The target was profilin from Boletales.

Target sequence: MSWQVYVDSNLVGTGKVARAAILGQKGGVWAASAGFTLTPEEQKAITAAFGNLGATQASGVRLAGQKFFVTRTDEVDSVIHGRKQNDGCTIVKTKQAILVTEYDAPTQAQESFTVVDGLAKYLRSVGY

Starting binder: DVLAGLSPEEERRELGAIAQTLINIYAKAPPKNYSPATKRLLRRHYRILAKKDFPVPKEYQDEQ

A model of the two together, with the target as the first chain:
């Protein structure tokens, strides 16, 4: 099953993503790293966040029970950047999927984003 | 067959490596700029991925 390979090898396996999930934009968790469980409410909020990035930046996002401050959004590339102390999250929407990722210190936000962005661009190129 | 004889864990690791090669190639250049050698490598890799139900570009979805 390809989505779990993306999570385990191409996100978490890089050492730059601590945990990750791939959501379908029409609902459903296509894959998730071990122990990274998004509630139905969190999944719905993440999907809706891209419909109003200004409100999302004001409210933050909750992932697996943890609140992240949204530090930056990118409407053109559909990216939400979040921080929780020295840890953070990177959430990227593609054509059909949403990549929900977190990184832990000492990984830097840009290191983690490079990995997540690379996969997102590739998935868009193959119609996802 | 690069996947022949692999355990399930080894196969998943190899599929991840194949996917990462494609991710890296796409990150460096858009498809219109690929060399003939790169295009041969892509065809081989996409064929493997398509057989394992990975998303691939439409021109590689019909197995030869």
């Amino acid at each position: 099953m390809s989505w779990q390979v993306y999570v385990d090898s191409n996100l978490v396996g890089t050492g730059k993503v601590a945990r990750a999930a791939i959501l379908g934009q029409k609902g459903g968790v296509w894959a998730a790293s071990a122990g990274f469980t998004l509630t139905p409410e969190e999944q719905k909020a993440i999907t809706a966040a891209f419909g109003n990035l200004g409100a999302t930046q004001a409210s933050g996002v909750r992932l697996a029970g943890q609140k992240f401050f949204v530090t930056r959004t990118d409407e053109v590339d559909s990216v939400i950047h979040g921080r929780k102390q020295n840890d953070g999250c990177t959430i990227v929407k593609t054509k059909q999927a949403i990549l929900v990722t977190e990184y832990d210190a000492p990984t830097q936000a840009q290191e983690s984003f490079t990995v997540v962005d690379g996969l997102a661009k590739y998935l868009r190129s193959v119609g996802y | 067959d690069v996947l022949a004889g692999l355990s399930p864990e080894e196969e998943r690791r190899e599929l991840g490596a194949i996917a990462q090669t494609l991710i890296n190639i796409y990150a460096k250049a858009p498809p219109k700029n690929y060399s003939p050698a790169t295009k041969r490598l892509l065809r081989r890799h996409y064929r493997i991925l398509a057989k394992k139900d990975f998303p691939v570009p439409k021109e590689y979805q019909d197995e030869q």

Every structure here was computed, and every verdict on binding came from a predicted score rather than a measurement.

The first design made G16L/V56A in the starting binder, which served as the template until bettered. Gly16, in the first helix, had a backbone hydrogen bond to target Asn10, and loop residue Val56 grazed target Val126. Predicted binding was greatly reduced. No reliable pose emerged, possibly because leucine crowded a close approach of the backbone.

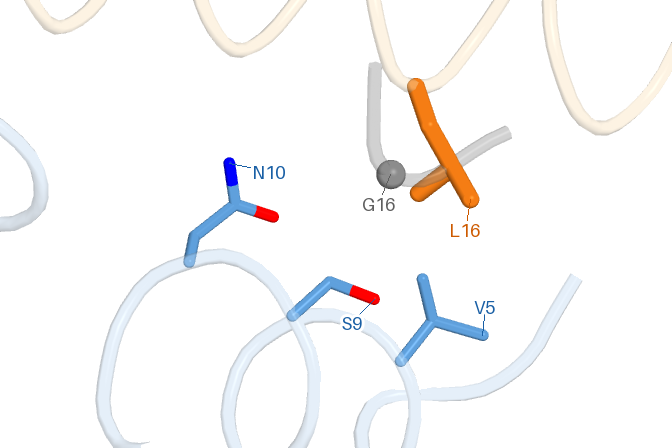
G16L beside target Val5, Ser9 and Asn10, with the old residue gray, the new one orange and the target blue. These views use one predicted model apiece and draw its polar contacts as dashes; some don't hold up in repeat predictions, and the text doesn't count them.

E14F/L22I altered the first helix, where Glu14 had no steady partner and Leu22 lay against target Tyr122. The pair was predicted to be tolerated, without gain, and was not kept. Ile22 preserved the contact, as a similar aliphatic group might, Phe14 found no partner, and binder Pro55 gained a backbone hydrogen bond to target Tyr122.

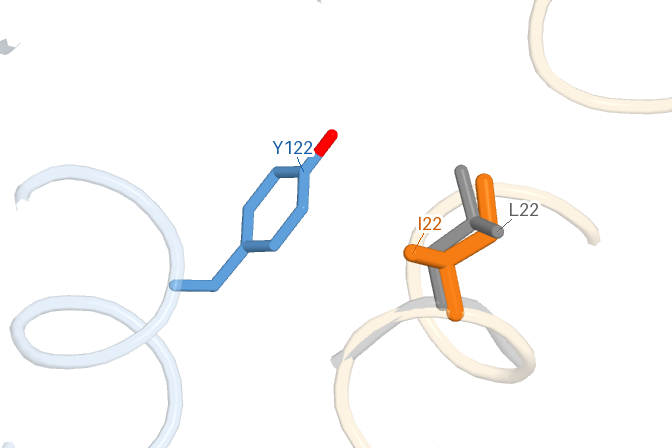
L22I beside target Tyr122.

Y26H/P55K/P57A replaced three rings. Helical Tyr26 had rested on target Lys121, Tyr122 and Ser125; in the loop, Pro55 met target Trp3, Val126 and Tyr128, and Pro57 met Val126. The design was far inferior by the score. Its placement was uncertain, perhaps because a charge faced a nonpolar patch and the loop lost rigidity.

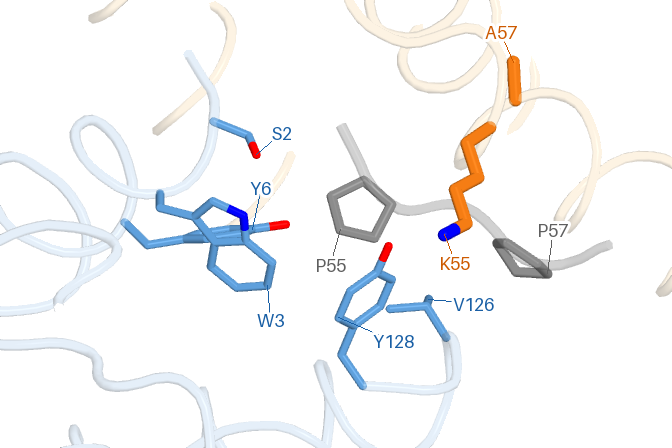
P55K/P57A overlaid on the template pose, with target Ser2, Trp3, Tyr6, Val126 and Tyr128.

L15F/F54Y/P55D changed Pro55 along with Leu15, which brushed target Val5, and loop residue Phe54, which covered target Ser2, Val5 and Tyr6. The combination was computed to be highly unfavorable. No dependable complex resulted; burying aspartate among aromatic rings was one plausible cost.

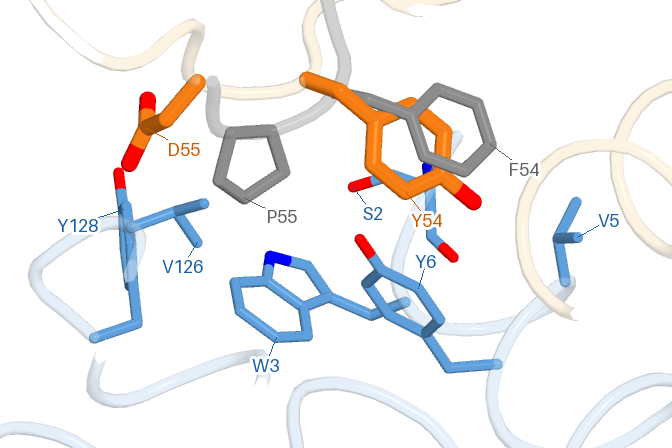
F54Y/P55D overlaid on the template pose, with target Ser2, Trp3, Val5, Tyr6, Val126 and Tyr128.

In Y46S/F54T/V56L, two loop substitutions accompanied the removal of Tyr46, which reached target Tyr122 from the second helix. The modelled interface deteriorated sharply, leaving no clear pose. Trading two aromatic rings for small polar groups probably removed too much packing surface.

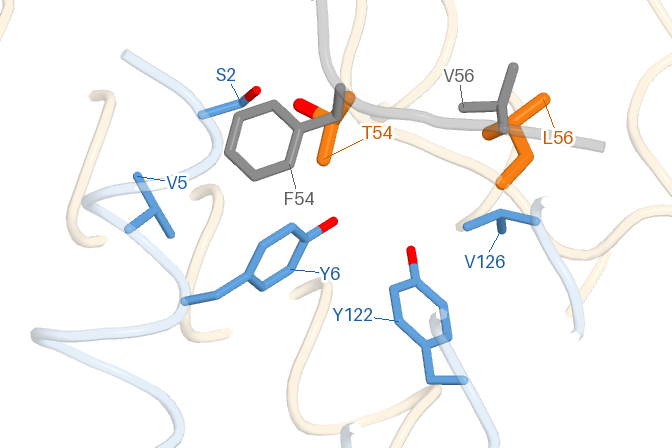
F54T/V56L with target Ser2, Val5, Tyr6, Tyr122 and Val126.

Y26Q/F54I exchanged the rings lying near target Tyr122 and Tyr6, respectively. Predicted binding was reduced. Gln26 hydrogen-bonded to target Ser125 but left Lys121, and Ile54 lost target Ser2. Binder Arg12 also slipped off target Val5, and new bonds from binder Asp53 to target Met1 and Ser2 apparently did not repay the lost packing.

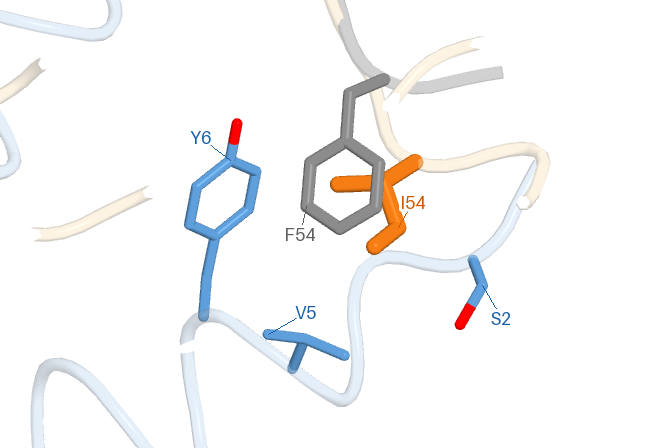
F54I with target Ser2, Val5 and Tyr6.

G16A/L22I/D53G involved the glycine bonded to target Asn10, the leucine on target Tyr122, and Asp53, a loop residue skimming target Ser2. It was predicted to be severely damaging. All three contacts persisted, so they did not explain the result, although glycine may have loosened the loop.

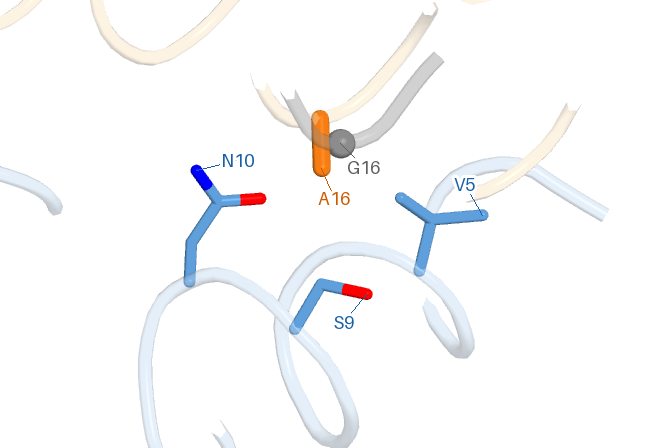
G16A with target Val5, Ser9 and Asn10.

L15F/L49D/F54L altered two binder residues near target Val5, together with Leu49, which lightly touched target Tyr122 from the second helix. By the score, the design was much inferior. It could not be placed reliably, and a carboxylate at position 49 may have disturbed nonpolar packing.

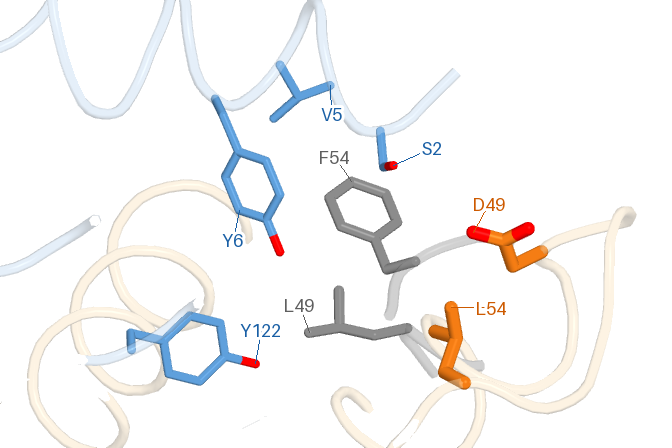
F54L/L49D overlaid on the template pose, with target Ser2, Val5, Tyr6 and Tyr122.

A19K/V56Y enlarged two residues with marginal contacts: Ala19, in the first helix near target Tyr6 and Asn10, and Val56, near target Val126. Predicted binding fell steeply. No convincing pose remained, perhaps because a long, charged lysine did not fit where alanine had sat.

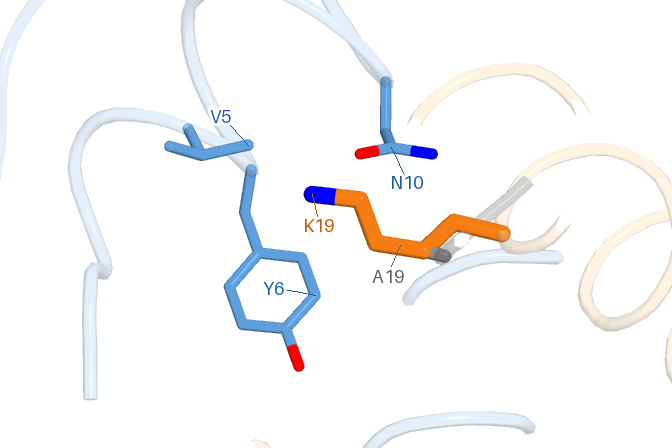
A19K with target Val5, Tyr6 and Asn10.

G16Q/I23W changed two first-helix neighbors of target Asn10, of which Ile23 also pressed against target Gly118 and Tyr122. The pair was computed to be strongly unfavorable. The binder had no settled position, and either larger side chain could have held the helix away.

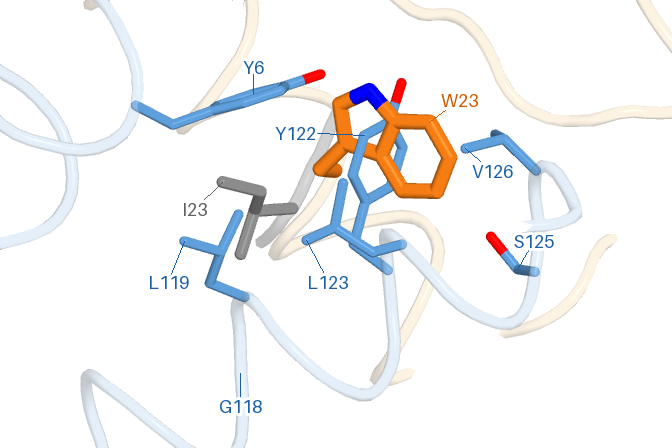
I23W overlaid on the template pose, with target Tyr6, Gly118, Leu119, Tyr122, Leu123, Ser125 and Val126.

A19L/L49F/P55M put larger nonpolar groups at two lightly engaged helical positions and in place of the proline on target Trp3. The modelled interface deteriorated greatly, with no trustworthy pose. Hydrophobicity alone seemed insufficient without matching shape.

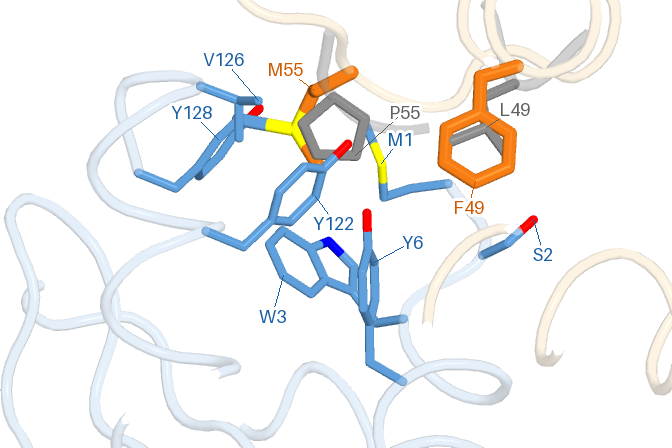
P55M/L49F with target Met1, Ser2, Trp3, Tyr6, Tyr122, Val126 and Tyr128.

G16P/Y26T/P57L replaced partners of target Asn10, Ser125 and Val126, respectively. These substitutions were predicted to be very damaging. The complex was poorly defined; proline could have distorted the first helix, and threonine lacked the reach of tyrosine.

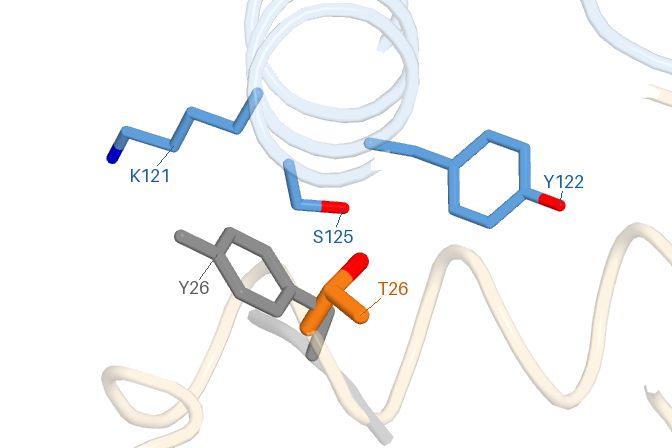
Y26T with target Lys121, Tyr122 and Ser125.

I23M/L49E changed one firm and one faint contact with target Tyr122. The design proved far inferior by the score and gave no credible pose. As with aspartate earlier, an acid at binder position 49 was a suspect, though it was not tested alone.

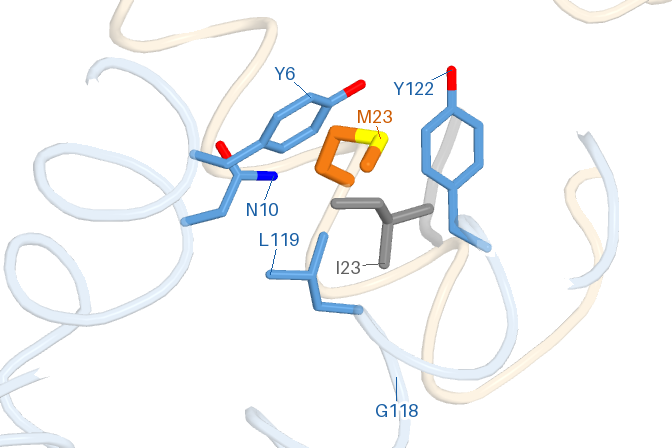
I23M with target Tyr6, Asn10, Gly118, Leu119 and Tyr122.

L22F/I23L modified adjacent residues that both leaned on target Tyr122. Predicted binding was reduced. Phe22 made no lasting contact, while Leu23 traded target Gly118 for Leu119. Binder Pro55 gained target Tyr6, Leu123 and a backbone hydrogen bond to Tyr122, but a poorer fit along the helix may have outweighed these.

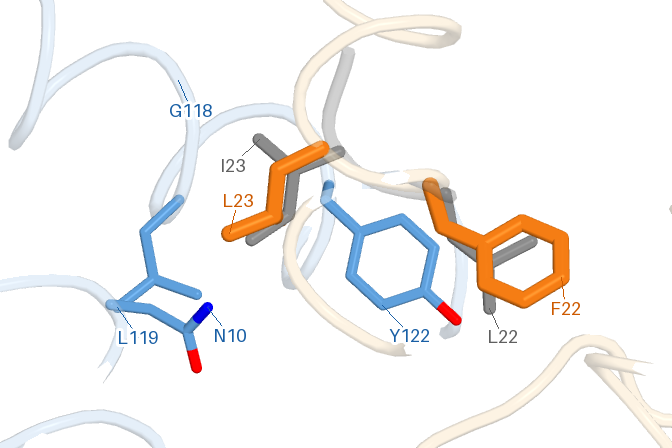
I23L/L22F with target Asn10, Gly118, Leu119 and Tyr122.

F54M/P57D replaced the loop's phenylalanine on target Ser2, Val5 and Tyr6 and a proline on target Val126. The change was computed to be unfavorable. Met54 lost target Ser2, Asp57 only skimmed target Ser125 and Val126, and binder Tyr26 left target Lys121. Weaker loop packing was a likely cause, despite gains by binder Arg12, Leu15 and Pro55.

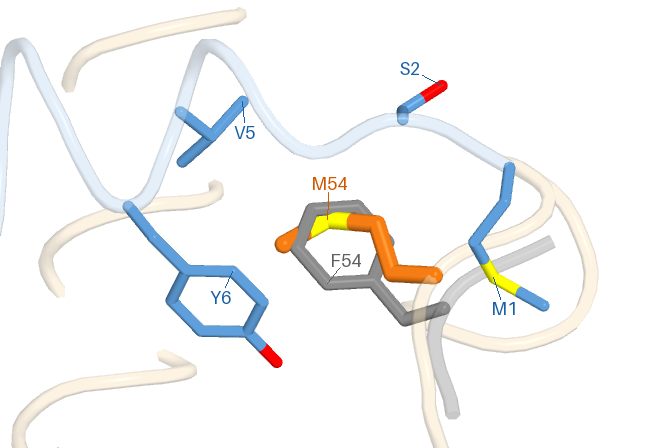
F54M with target Met1, Ser2, Val5 and Tyr6.

A19V/I23M/F54L varied the alanine near target Tyr6, the isoleucine on target Gly118 and the phenylalanine on target Val5. Predicted binding was essentially unchanged, and the template stood. Val19 now packed against target Tyr6, Asn10 and Tyr122, and Met23 reached target Leu119. These gains may have offset the loss of target Val5 by Leu54 and of target Asn10 by binder Met23 and Gln20.

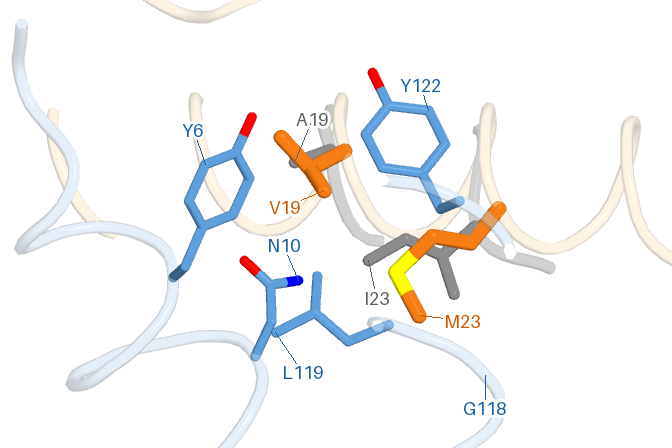
I23M/A19V with target Tyr6, Asn10, Gly118, Leu119 and Tyr122.

R12Q/F54I/P55I combined two loop substitutions with the removal of Arg12, which touched target Val5 and formed a salt bridge with target Asp8. The modelled interface deteriorated. Gln12 barely reached the target, Ile54 lost target Ser2 and binder Tyr26 left target Lys121. The missing charge pair or aromatic ring may have mattered more than the packing of Ile55 on target Met1, Trp3, Tyr6 and Tyr128.

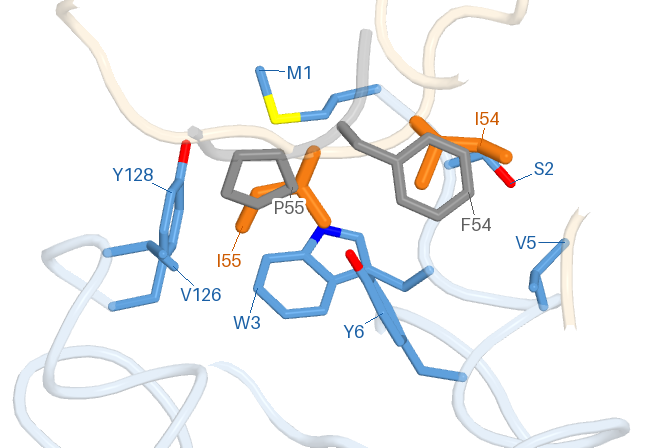
P55I/F54I with target Met1, Ser2, Trp3, Val5, Tyr6, Val126 and Tyr128.

Y46F/E59K removed the hydroxyl from the ring on target Tyr122 and reversed the charge of Glu59, a third-helix residue without a steady partner. The design was superior by the score and became the template. Phe46 touched both Tyr122 and Val126 of the target, Lys59 stayed unengaged, and binder Tyr26 lost target Lys121. A less polar ring may have suited this surface, though a charge effect could not be excluded.

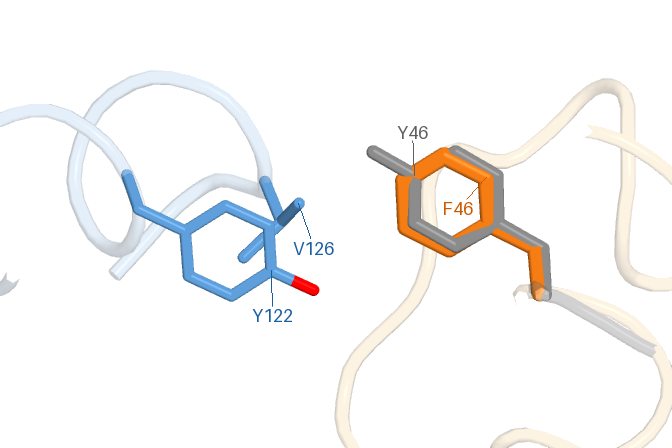
Y46F with target Tyr122 and Val126.

On this template, G16A/L22A/H45Y changed the partners of target Asn10 and Tyr122, plus His45, which had no stable target contact from the second helix. The set was predicted to be advantageous and was kept. Both alanines retained the old contacts, and Tyr45 made none that lasted. Binder Asp53 and Pro55 gained backbone hydrogen bonds to target Ser2 and Tyr122, respectively, and Pro55 also met target Tyr6, while binder Ile23 left target Asn10 and binder Phe46 left target Val126. Alanine may have steadied the helix and let the loop settle, but no substitution could be credited alone, and G16A had also appeared in a much inferior design.

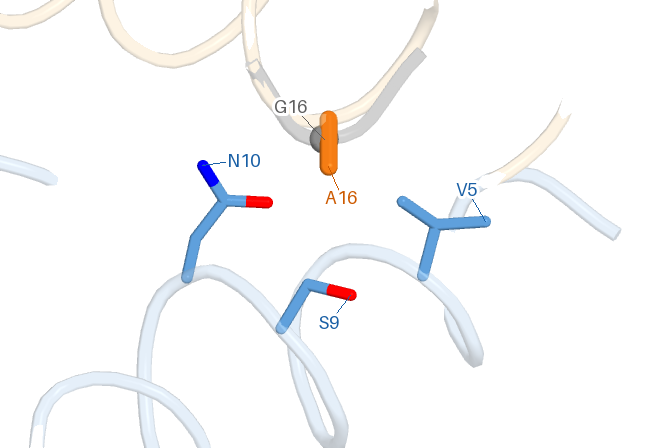
G16A beside target Val5, Ser9 and Asn10.

The best design thus carried G16A/L22A/H45Y/Y46F/E59K. It was far superior to the start by the score, and its interface was confidently predicted.

Final sequence: DVLAGLSPEEERRELAAIAQTAINIYAKAPPKNYSPATKRLLRRYFRILAKKDFPVPKKYQDEQ

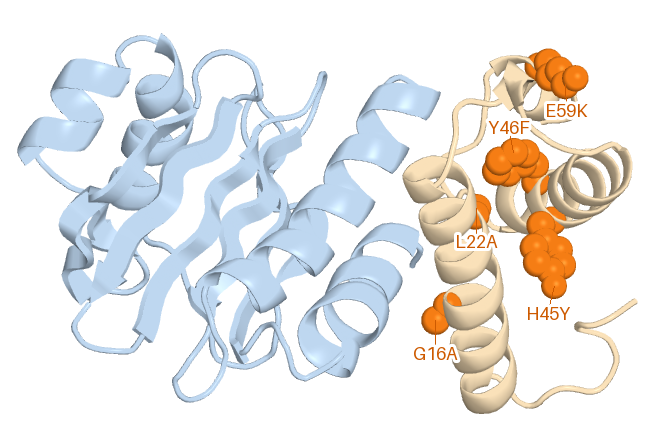
The final complex, with the target pale blue, the binder pale orange and the side chains that differ from the start as orange spheres.

Overall, the predictions favored closely fitted, largely nonpolar packing across the target's two terminal helices. Target Tyr122 was the focus, surrounded by a small or medium aliphatic residue at binder position 22, isoleucine at 23 and aromatic rings at 26 and 46. Target Asn10 took hydrogen bonds from binder Gln20 and from the backbone of a glycine or alanine at 16. In the binder's loop, the preferred residues were Phe54 on target Ser2, Val5 and Tyr6, Pro55 among target Trp3, Tyr6, Leu123 and Tyr128, and Pro57 on target Val126.

Because substitutions always came in groups, the features to avoid remained inferences. In the binder, the predictions disfavored residues larger than alanine at 16 or valine at 19, bulky rings at 22 and 23, charges at 49, 55 and 57, and the exchange of interface aromatics for smaller polar side chains.